The binder covers a patch of helices and neighbouring loops on a bacterial cytokinin riboside 5'-monophosphate phosphoribohydrolase, a surface that mixes nonpolar side chains with polar and charged ones.

Target sequence: MNIAVYCGSNFGNNPAFAAAATELGTWMGQSGHNLVYGGSSVGLMGLVSRATLDAGAKAIGVEPAFFLEQGIPQHKDVELRVVETMSERKAMMIELADAFVALPGGVGTLEEIIEIMSRIHLELGQTDCYLLNVEGYWGDFKAMLQSMSAQGFVSAADLDHYHFPATVGELSELLG

Starting minibinder, 80 residues: MKELTYEEMLKMFKKILPEKSDEKAEKNVKGSYEIYKKLIKEKPDVEPKYVFALAGAELYEQHGEALTSAELLKLLKAFV

A model of the two together, with the target as the first chain:
């Protein structure tokens, strides 16, 4: 299947994030899954994409034209899909993907996975999403979602579809 | 803050990836040491061995033929 991976454009400070990105890409390629991602060759995006390609699967990068005009680095073996706007980039990643995974990242990563959470709630075609909780990185966000549920803004049913596996092994068991 | 030397990095690299020839190990560590010297100044609160691991990841992205993803994973896990 095609797996969308949302992640940071840098490594962060903990090498465990880089290890998880490399493990995720390796597992996807060995399992016959293809990567859908933002198209960059740097940071966690660069690691997951190269590991997927090294393991013998496809990487589909979705980039707006203005990033290419700025000279954003590209991996030569990535299948590139060029769009006009950031909104079109997010929509195309959703259209291309069968499953949605977040690696560690900043607010842009959070925006992207929250859009999937909203689409699951609205029943717009997505059923589950997965935040790879490397060394508890997403723990505070999980607690915030639980607080939203306790205050009546997020249903317990919706929470059952937002998964926080700690390892690529746990993620692979959830995805099959 | 105790910075790692080139010799310490080479020793750690050869321990983690003993199957690499001395020439390939030296080429890899020479590249990652140059990145390390830049990163250690940018990341003063990060453990130097973690910065070396991150330098290896950046080298892999710049020069993917220097390490396989499996070799990079061994290096990253050795420091975590």
């Amino acid at each position: 299947m095609n797996i969308a991976v949302y992640c940071g454009s840098n490594f962060g400070n903990n090498p465990a994030f880089a290890a998880a990105a490399t493990e995720l890409g390796t597992w996807m390629g060995q399992s016959g899954h293809n990567l859908v991602y933002g198209g960059s060759s740097v940071g966690l995006m660069g690691l997951v994409s190269r590991a997927t390609l090294d393991a013998g699967a496809k990487a589909i990068g979705v980039e707006p034209a203005f990033f290419l005009e700025q000279g954003i680095p590209q991996h030569k073996d990535v299948e590139l899909r060029v769009v006009e706007t950031m909104s079109e980039r997010k929509a195309m990643m959703i259209e291309l993907a069968d499953a949605f995974v977040a690696l560690p990242g900043g607010v842009g990563t959070l925006e992207e996975i929250i859009e999937i959470m909203s689409r699951i709630h609205l029943e717009l075609g997505q059923t589950d999403c997965y935040l790879l909780n490397v060394e508890g990185y997403w723990g505070d966000f999980k607690a915030m979602l639980q607080s939203m549920s306790a205050q009546g803004f997020v249903s317990a049913a919706d929470l059952d579809h937002y998964h926080f596996p700690a390892t690529v092994g746990e993620l692979s068991e959830l995805l099959g | 803050m105790k910075e790692l030397t080139y010799e310490e990095m080479l020793k750690m690299f050869k321990k983690i990836l003993p199957e690499k020839s001395d020439e390939k190990a030296e080429k890899n560590v020479k590249g990652s040491y140059e990145i390390y010297k830049k990163l250690i100044k940018e990341k003063p609160d990060v453990e130097p061995k973690y910065v070396f691991a991150l330098a290896g990841a950046e080298l892999y992205e710049q020069h993917g033929e220097a390490l396989t993803s499996a070799e990079l994973l061994k290096l990253l896990k050795a420091f975590v």

The binder's third helix runs from target P15, across F11 and L47, to R50 and D54. Its fourth helix lies against target A18, A19, T22 and E23. All structures and outcomes here are computed from models of the interface, and none is measured.

Round 1 pairs L54Y with S69Y. In the starting design, L54 rests against target F11, N13 and P15, and S69 against target A51. The pair is predicted to be severely damaging, so the start remains the working design. The variant cannot be placed reliably on the target, leaving no contacts to inspect. One or both tyrosines may be too bulky.

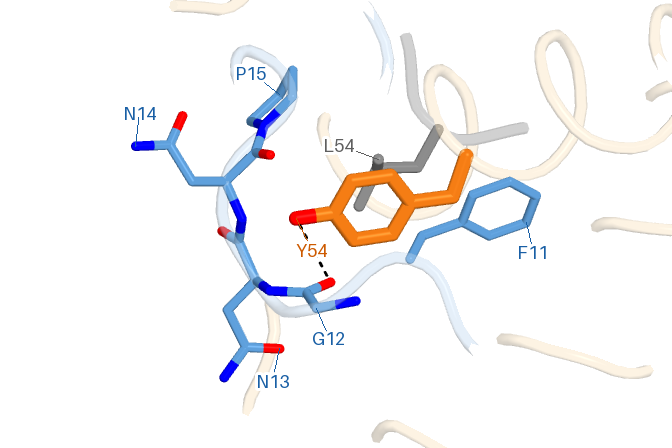
L54Y beside target F11, N13 and P15, with the old side chain gray, the new one orange and target residues blue. Dashes in these pictures mark polar contacts in a single prediction; only those that persist from model to model count as bonds in the text.

Round 2 makes Y60W and E61Y in the third helix. Y60 lies on target L47 and R50 and hydrogen-bonds to D54. E61 fits among target F11, V42, G43, G46 and L47, bonding to the backbone of G43 and L47. Predicted affinity decreases. W60 keeps the packing but trades the D54 bond for a backbone hydrogen bond with R50, while Y61 touches only target S41. Vacating the site beside F11 may cost more than the new polar contacts return.

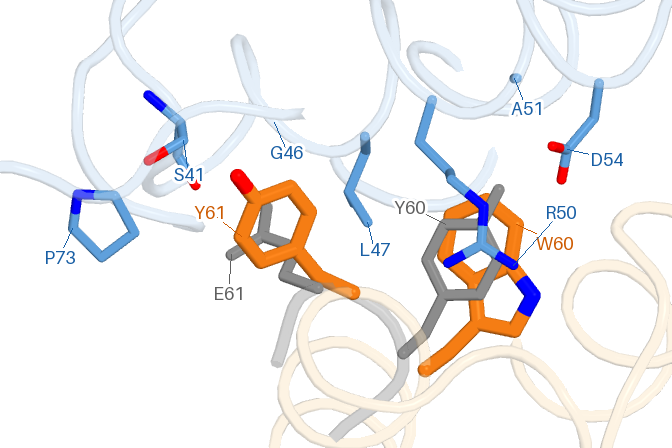
E61Y and Y60W with target S41, L47, R50 and D54.

Round 3 combines Y50I, at a residue lying on target P15, with E61L, at the glutamate between target F11 and L47. This variant is superior by the score and becomes the working design. I50 still meets P15, and L61 nestles against F11, V42, G46 and L47 without the glutamate's hydrogen bonds. Leucine plausibly fills this largely nonpolar niche without the cost of burying a charge, though this round alone cannot separate the substitutions.

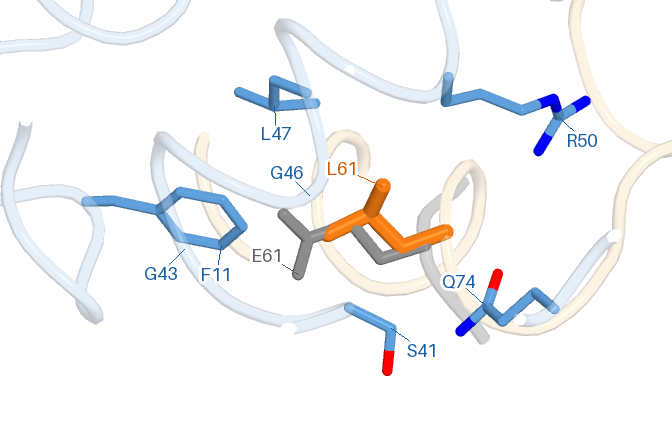
E61L among target F11, G43, G46 and L47.

Round 4 changes only that leucine, as L61F, at its contact with target F11, V42, G46 and L47. Predicted affinity decreases sharply, and leucine stays. No trustworthy bound arrangement emerges. Both side chains are hydrophobic, so the likely trouble is the size and rigidity of the ring.

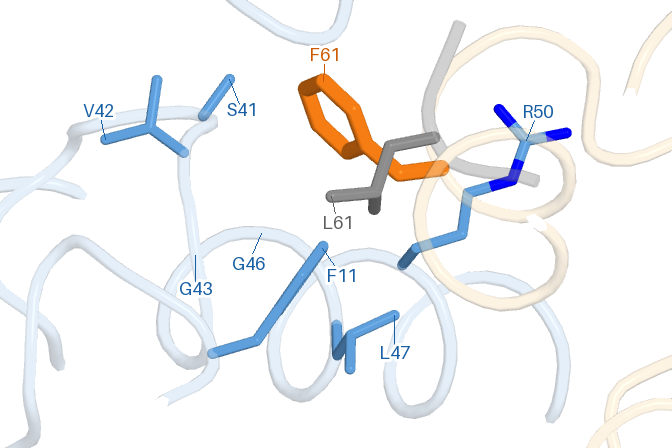
L61F with target F11, V42, G46 and L47.

In round 5, I50Y returns tyrosine to the position over target P15. Predicted affinity increases, and the substitution is kept. Y50 touches the same proline, while binder A53 regains P15 and L54 regains target N13. Aromatic rings often sit well on proline, which may explain the preference. The working design now differs from the start only by E61L, so the leucine earns the credit for round 3.

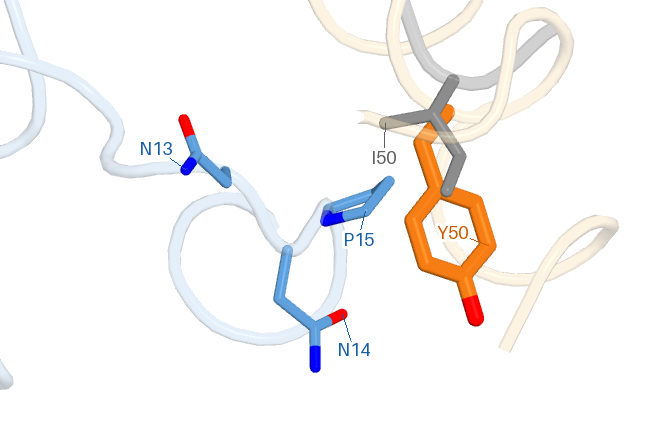
I50Y next to target N13, N14 and P15.

Round 6 brings together L61V, L76Y and K77Y. L61 occupies its niche by target F11, L76 covers target A18 and A19, and K77 forms a salt bridge with target E23. By the score, the result is far inferior to the working design. V61 no longer reaches target V42, Y76 stays on the alanines, and Y77 replaces the salt bridge with a hydrogen bond. An underfilled niche, crowding at 76 and the lost charge pair could each contribute.

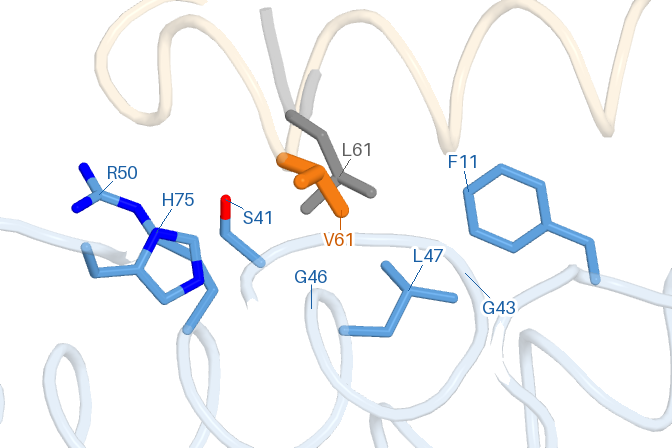
L61V with target F11, G46 and L47.

Round 7 tries Y60F with L61Y. The hydroxyl of Y60 bonds to target D54, and L61 touches target F11, V42, G46 and L47. Together they are predicted to be highly damaging, and neither is carried forward. F60 holds on to target L47 and R50 without hydrogen bonds, while Y61 shifts to S41 and V42, away from F11 and L47. Given round 4, the ring at 61 is the stronger suspect.

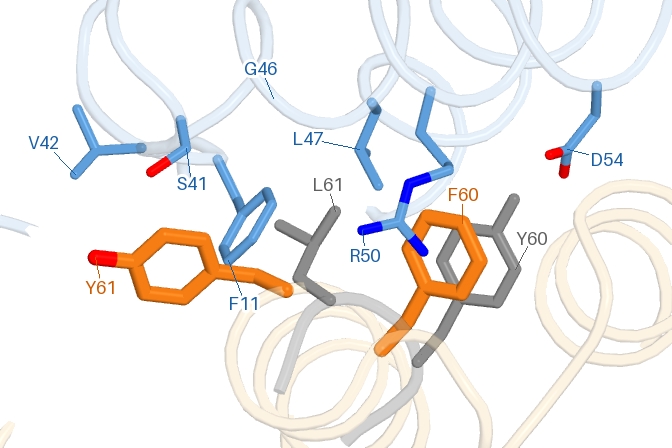
L61Y and Y60F near target F11, S41, V42, L47 and R50.

Round 8 is the single substitution L76K, where leucine lies over target A18 and A19. There is a large decrease in predicted affinity, so L76 remains. Lysine still touches both alanines and even adds a hydrogen bond to target T22. That bond probably cannot repay the cost of stripping water from a charged group in a nonpolar spot.

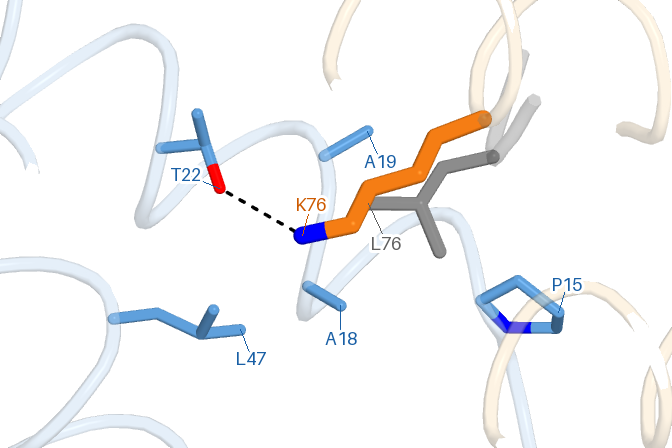
L76K against target A18, A19 and T22.

Round 9 couples L54R, at a leucine now touching target F11 and N13, with L61V in the adjoining niche. The variant scores as much inferior and is set aside. R54 retains only F11, and V61 meets target S41, G46 and L47 but loses F11 and V42. Poorer nonpolar cover around F11 is a reasonable explanation, although the blame cannot be divided.

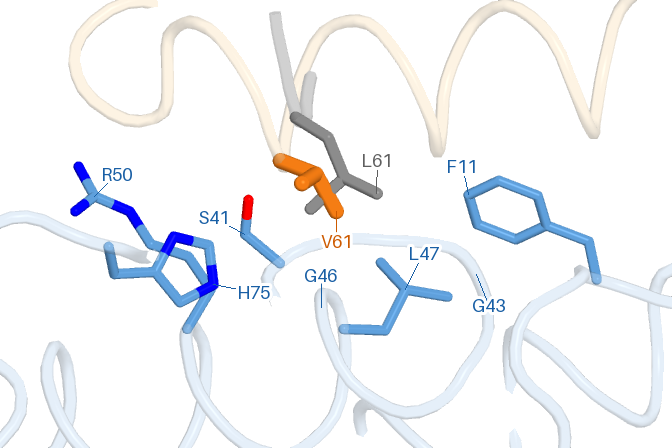
L61V with target F11, S41, G46 and L47.

Round 10 introduces Y60F, G64P and S69T. Y60 lies on target L47 and R50 and bonds to D54; G64, in a loop, only grazes R50; and S69 now just brushes target T22 and T26. The trio is predicted to be advantageous and enters the working design. F60 keeps its packing, P64 settles against R50, and T69 contacts target A51 while taking over the bond to D54. Threonine may thus compensate for the missing tyrosine hydroxyl, and proline may stiffen the loop, but none of the three is tested alone.

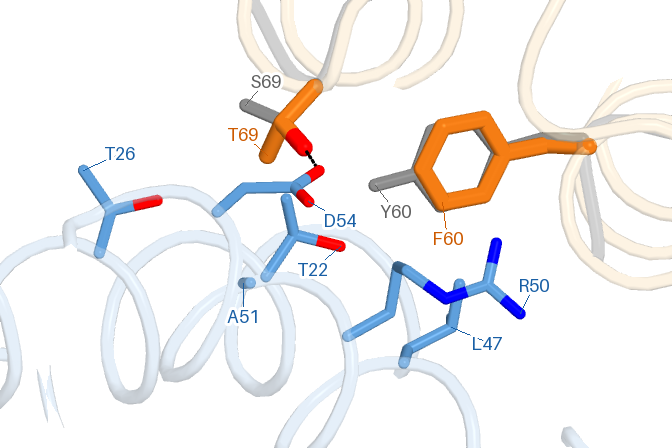
Y60F and S69T with target L47, R50, A51 and D54.

Round 11 places two methionines, A57M and L76M. A57 touches target F11, and L76 sits on target A18 and A19. Predicted affinity decreases steeply, leaving the working design unchanged. M57 reaches further, to target P15 and A18, and M76 adds T22, but binder L54 loses P15. The longer side chains may wedge the surfaces apart even as they touch more residues.

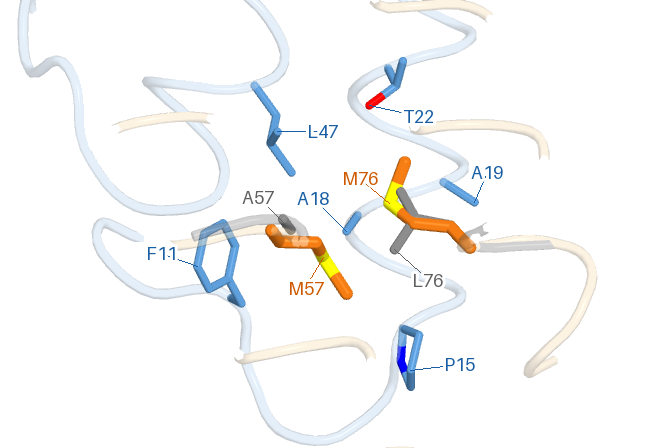
L76M and A57M by target F11, P15, A18, A19 and T22.

Round 12 makes S32A and F79L. S32, in the second helix, has no consistent contact with the target, and F79 only skims target P15. The score rates this variant superior, and both substitutions are adopted. Neither new residue engages the target steadily; elsewhere, F60 gains a backbone hydrogen bond with target R50 as P64 loses its packing there. These contacts do not explain the gain.

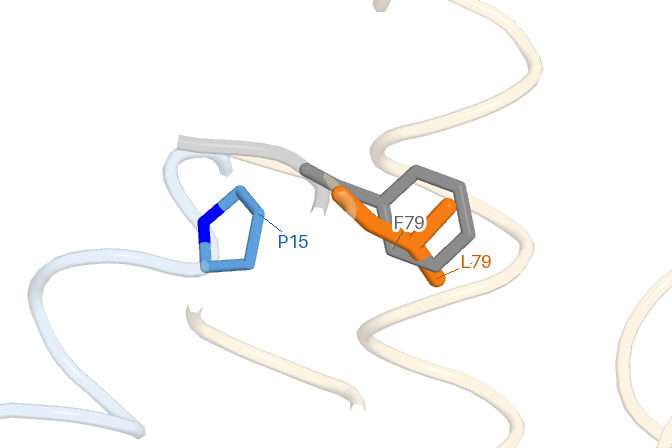
F79L near target P15.

Round 13 combines F60E, L73Y and V80W. F60 lies on target L47 and R50, L73 on A19, T22 and E23, and V80 on P15 and A16. The set is predicted to be damaging and is dropped. E60 forms a salt bridge with R50, Y73 bonds to E23, and W80 bonds to target E135. However, the ring's packing at 60 is gone, E60 sits near the like charge of target D54, and binder K77 loses its salt bridge to E23. Those costs seem to outweigh the new bonds.

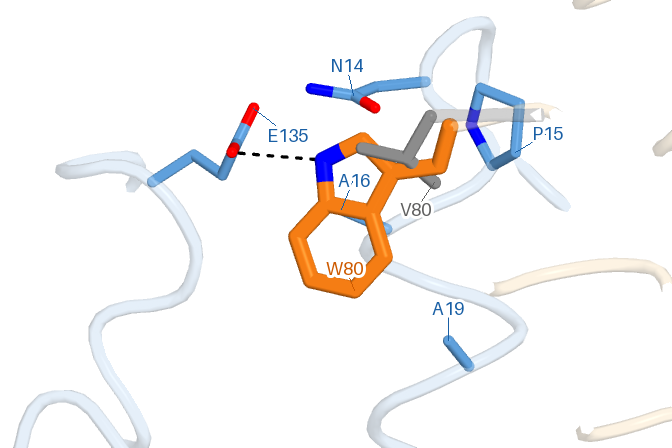
V80W with target P15, A16, A19 and E135.

Round 14 pairs T69V with L73Q. T69 touches target A51 and bonds to D54, while L73 spans target A19, T22 and E23. The pair is predicted to be tolerated, with essentially no change, and the working design stays as it is. V69 rests on A51 and D54, and Q73 hydrogen-bonds to target T26 and the backbone of T22. Polar contacts lost at one site may be balanced at the other.

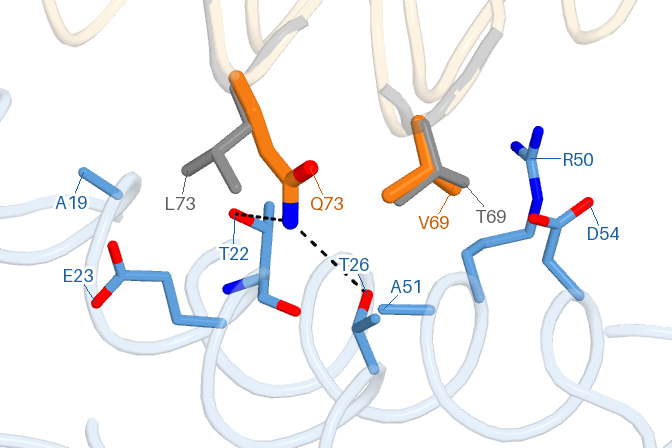
T69V and L73Q alongside target T22, T26, A51 and D54.

Round 15 tests Y50D and V80F. Y50 covers target N14 and P15, and V80 touches target P15 and A16. Predicted affinity decreases, and neither is kept. D50 retains only P15, whereas F80 adds target A19. Losing the ring over the proline is a plausible cause, in line with round 5, though extra bulk at 80 may also matter.

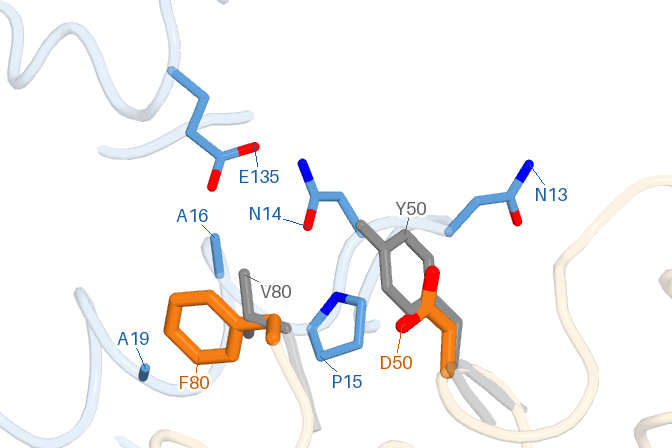
V80F and Y50D around target N14, P15, A16 and A19.

The best design overall is the one from round 12, far superior to the start by the score and with a confidently predicted interface. It carries S32A, Y60F, E61L, G64P, S69T and F79L.

Final sequence: MKELTYEEMLKMFKKILPEKSDEKAEKNVKGAYEIYKKLIKEKPDVEPKYVFALAGAELFLQHPEALTTAELLKLLKALV

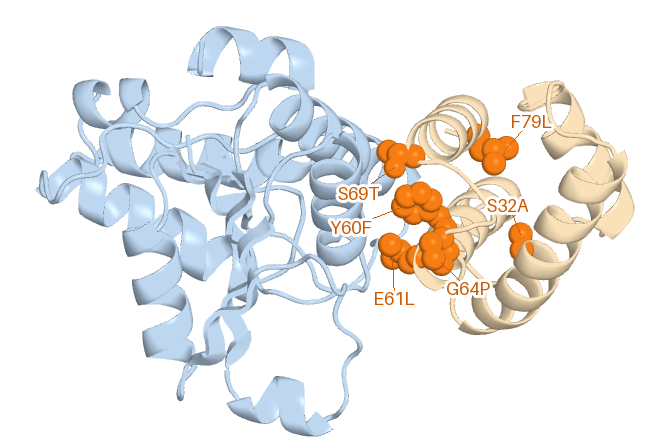
The whole final complex, with the target pale blue, the binder pale orange and side chains that differ from the start as orange spheres.

For this target, the predictions favor nonpolar side chains of well-matched size. The clearest cases are leucine at binder position 61, between target F11 and L47, tyrosine at 50 over target P15, and leucine at 76 on target A18 and A19. Evidence from combined substitutions also supports L54 and a small A57 against target F11, an aromatic ring at 60 on target L47 and R50, and K77 paired with target E23. Binder F60, P64 and T69 are favored as a group, while 69 and 73 accept a joint exchange of polar and nonpolar character. The predictions argue against charge at 61 or 76 and a ring at 61, and, less directly, against valine at 61, an acid at 50 or 60, and added bulk at 54 or 57. Extra hydrogen bonds do not appear to make up for disturbing the nonpolar fit.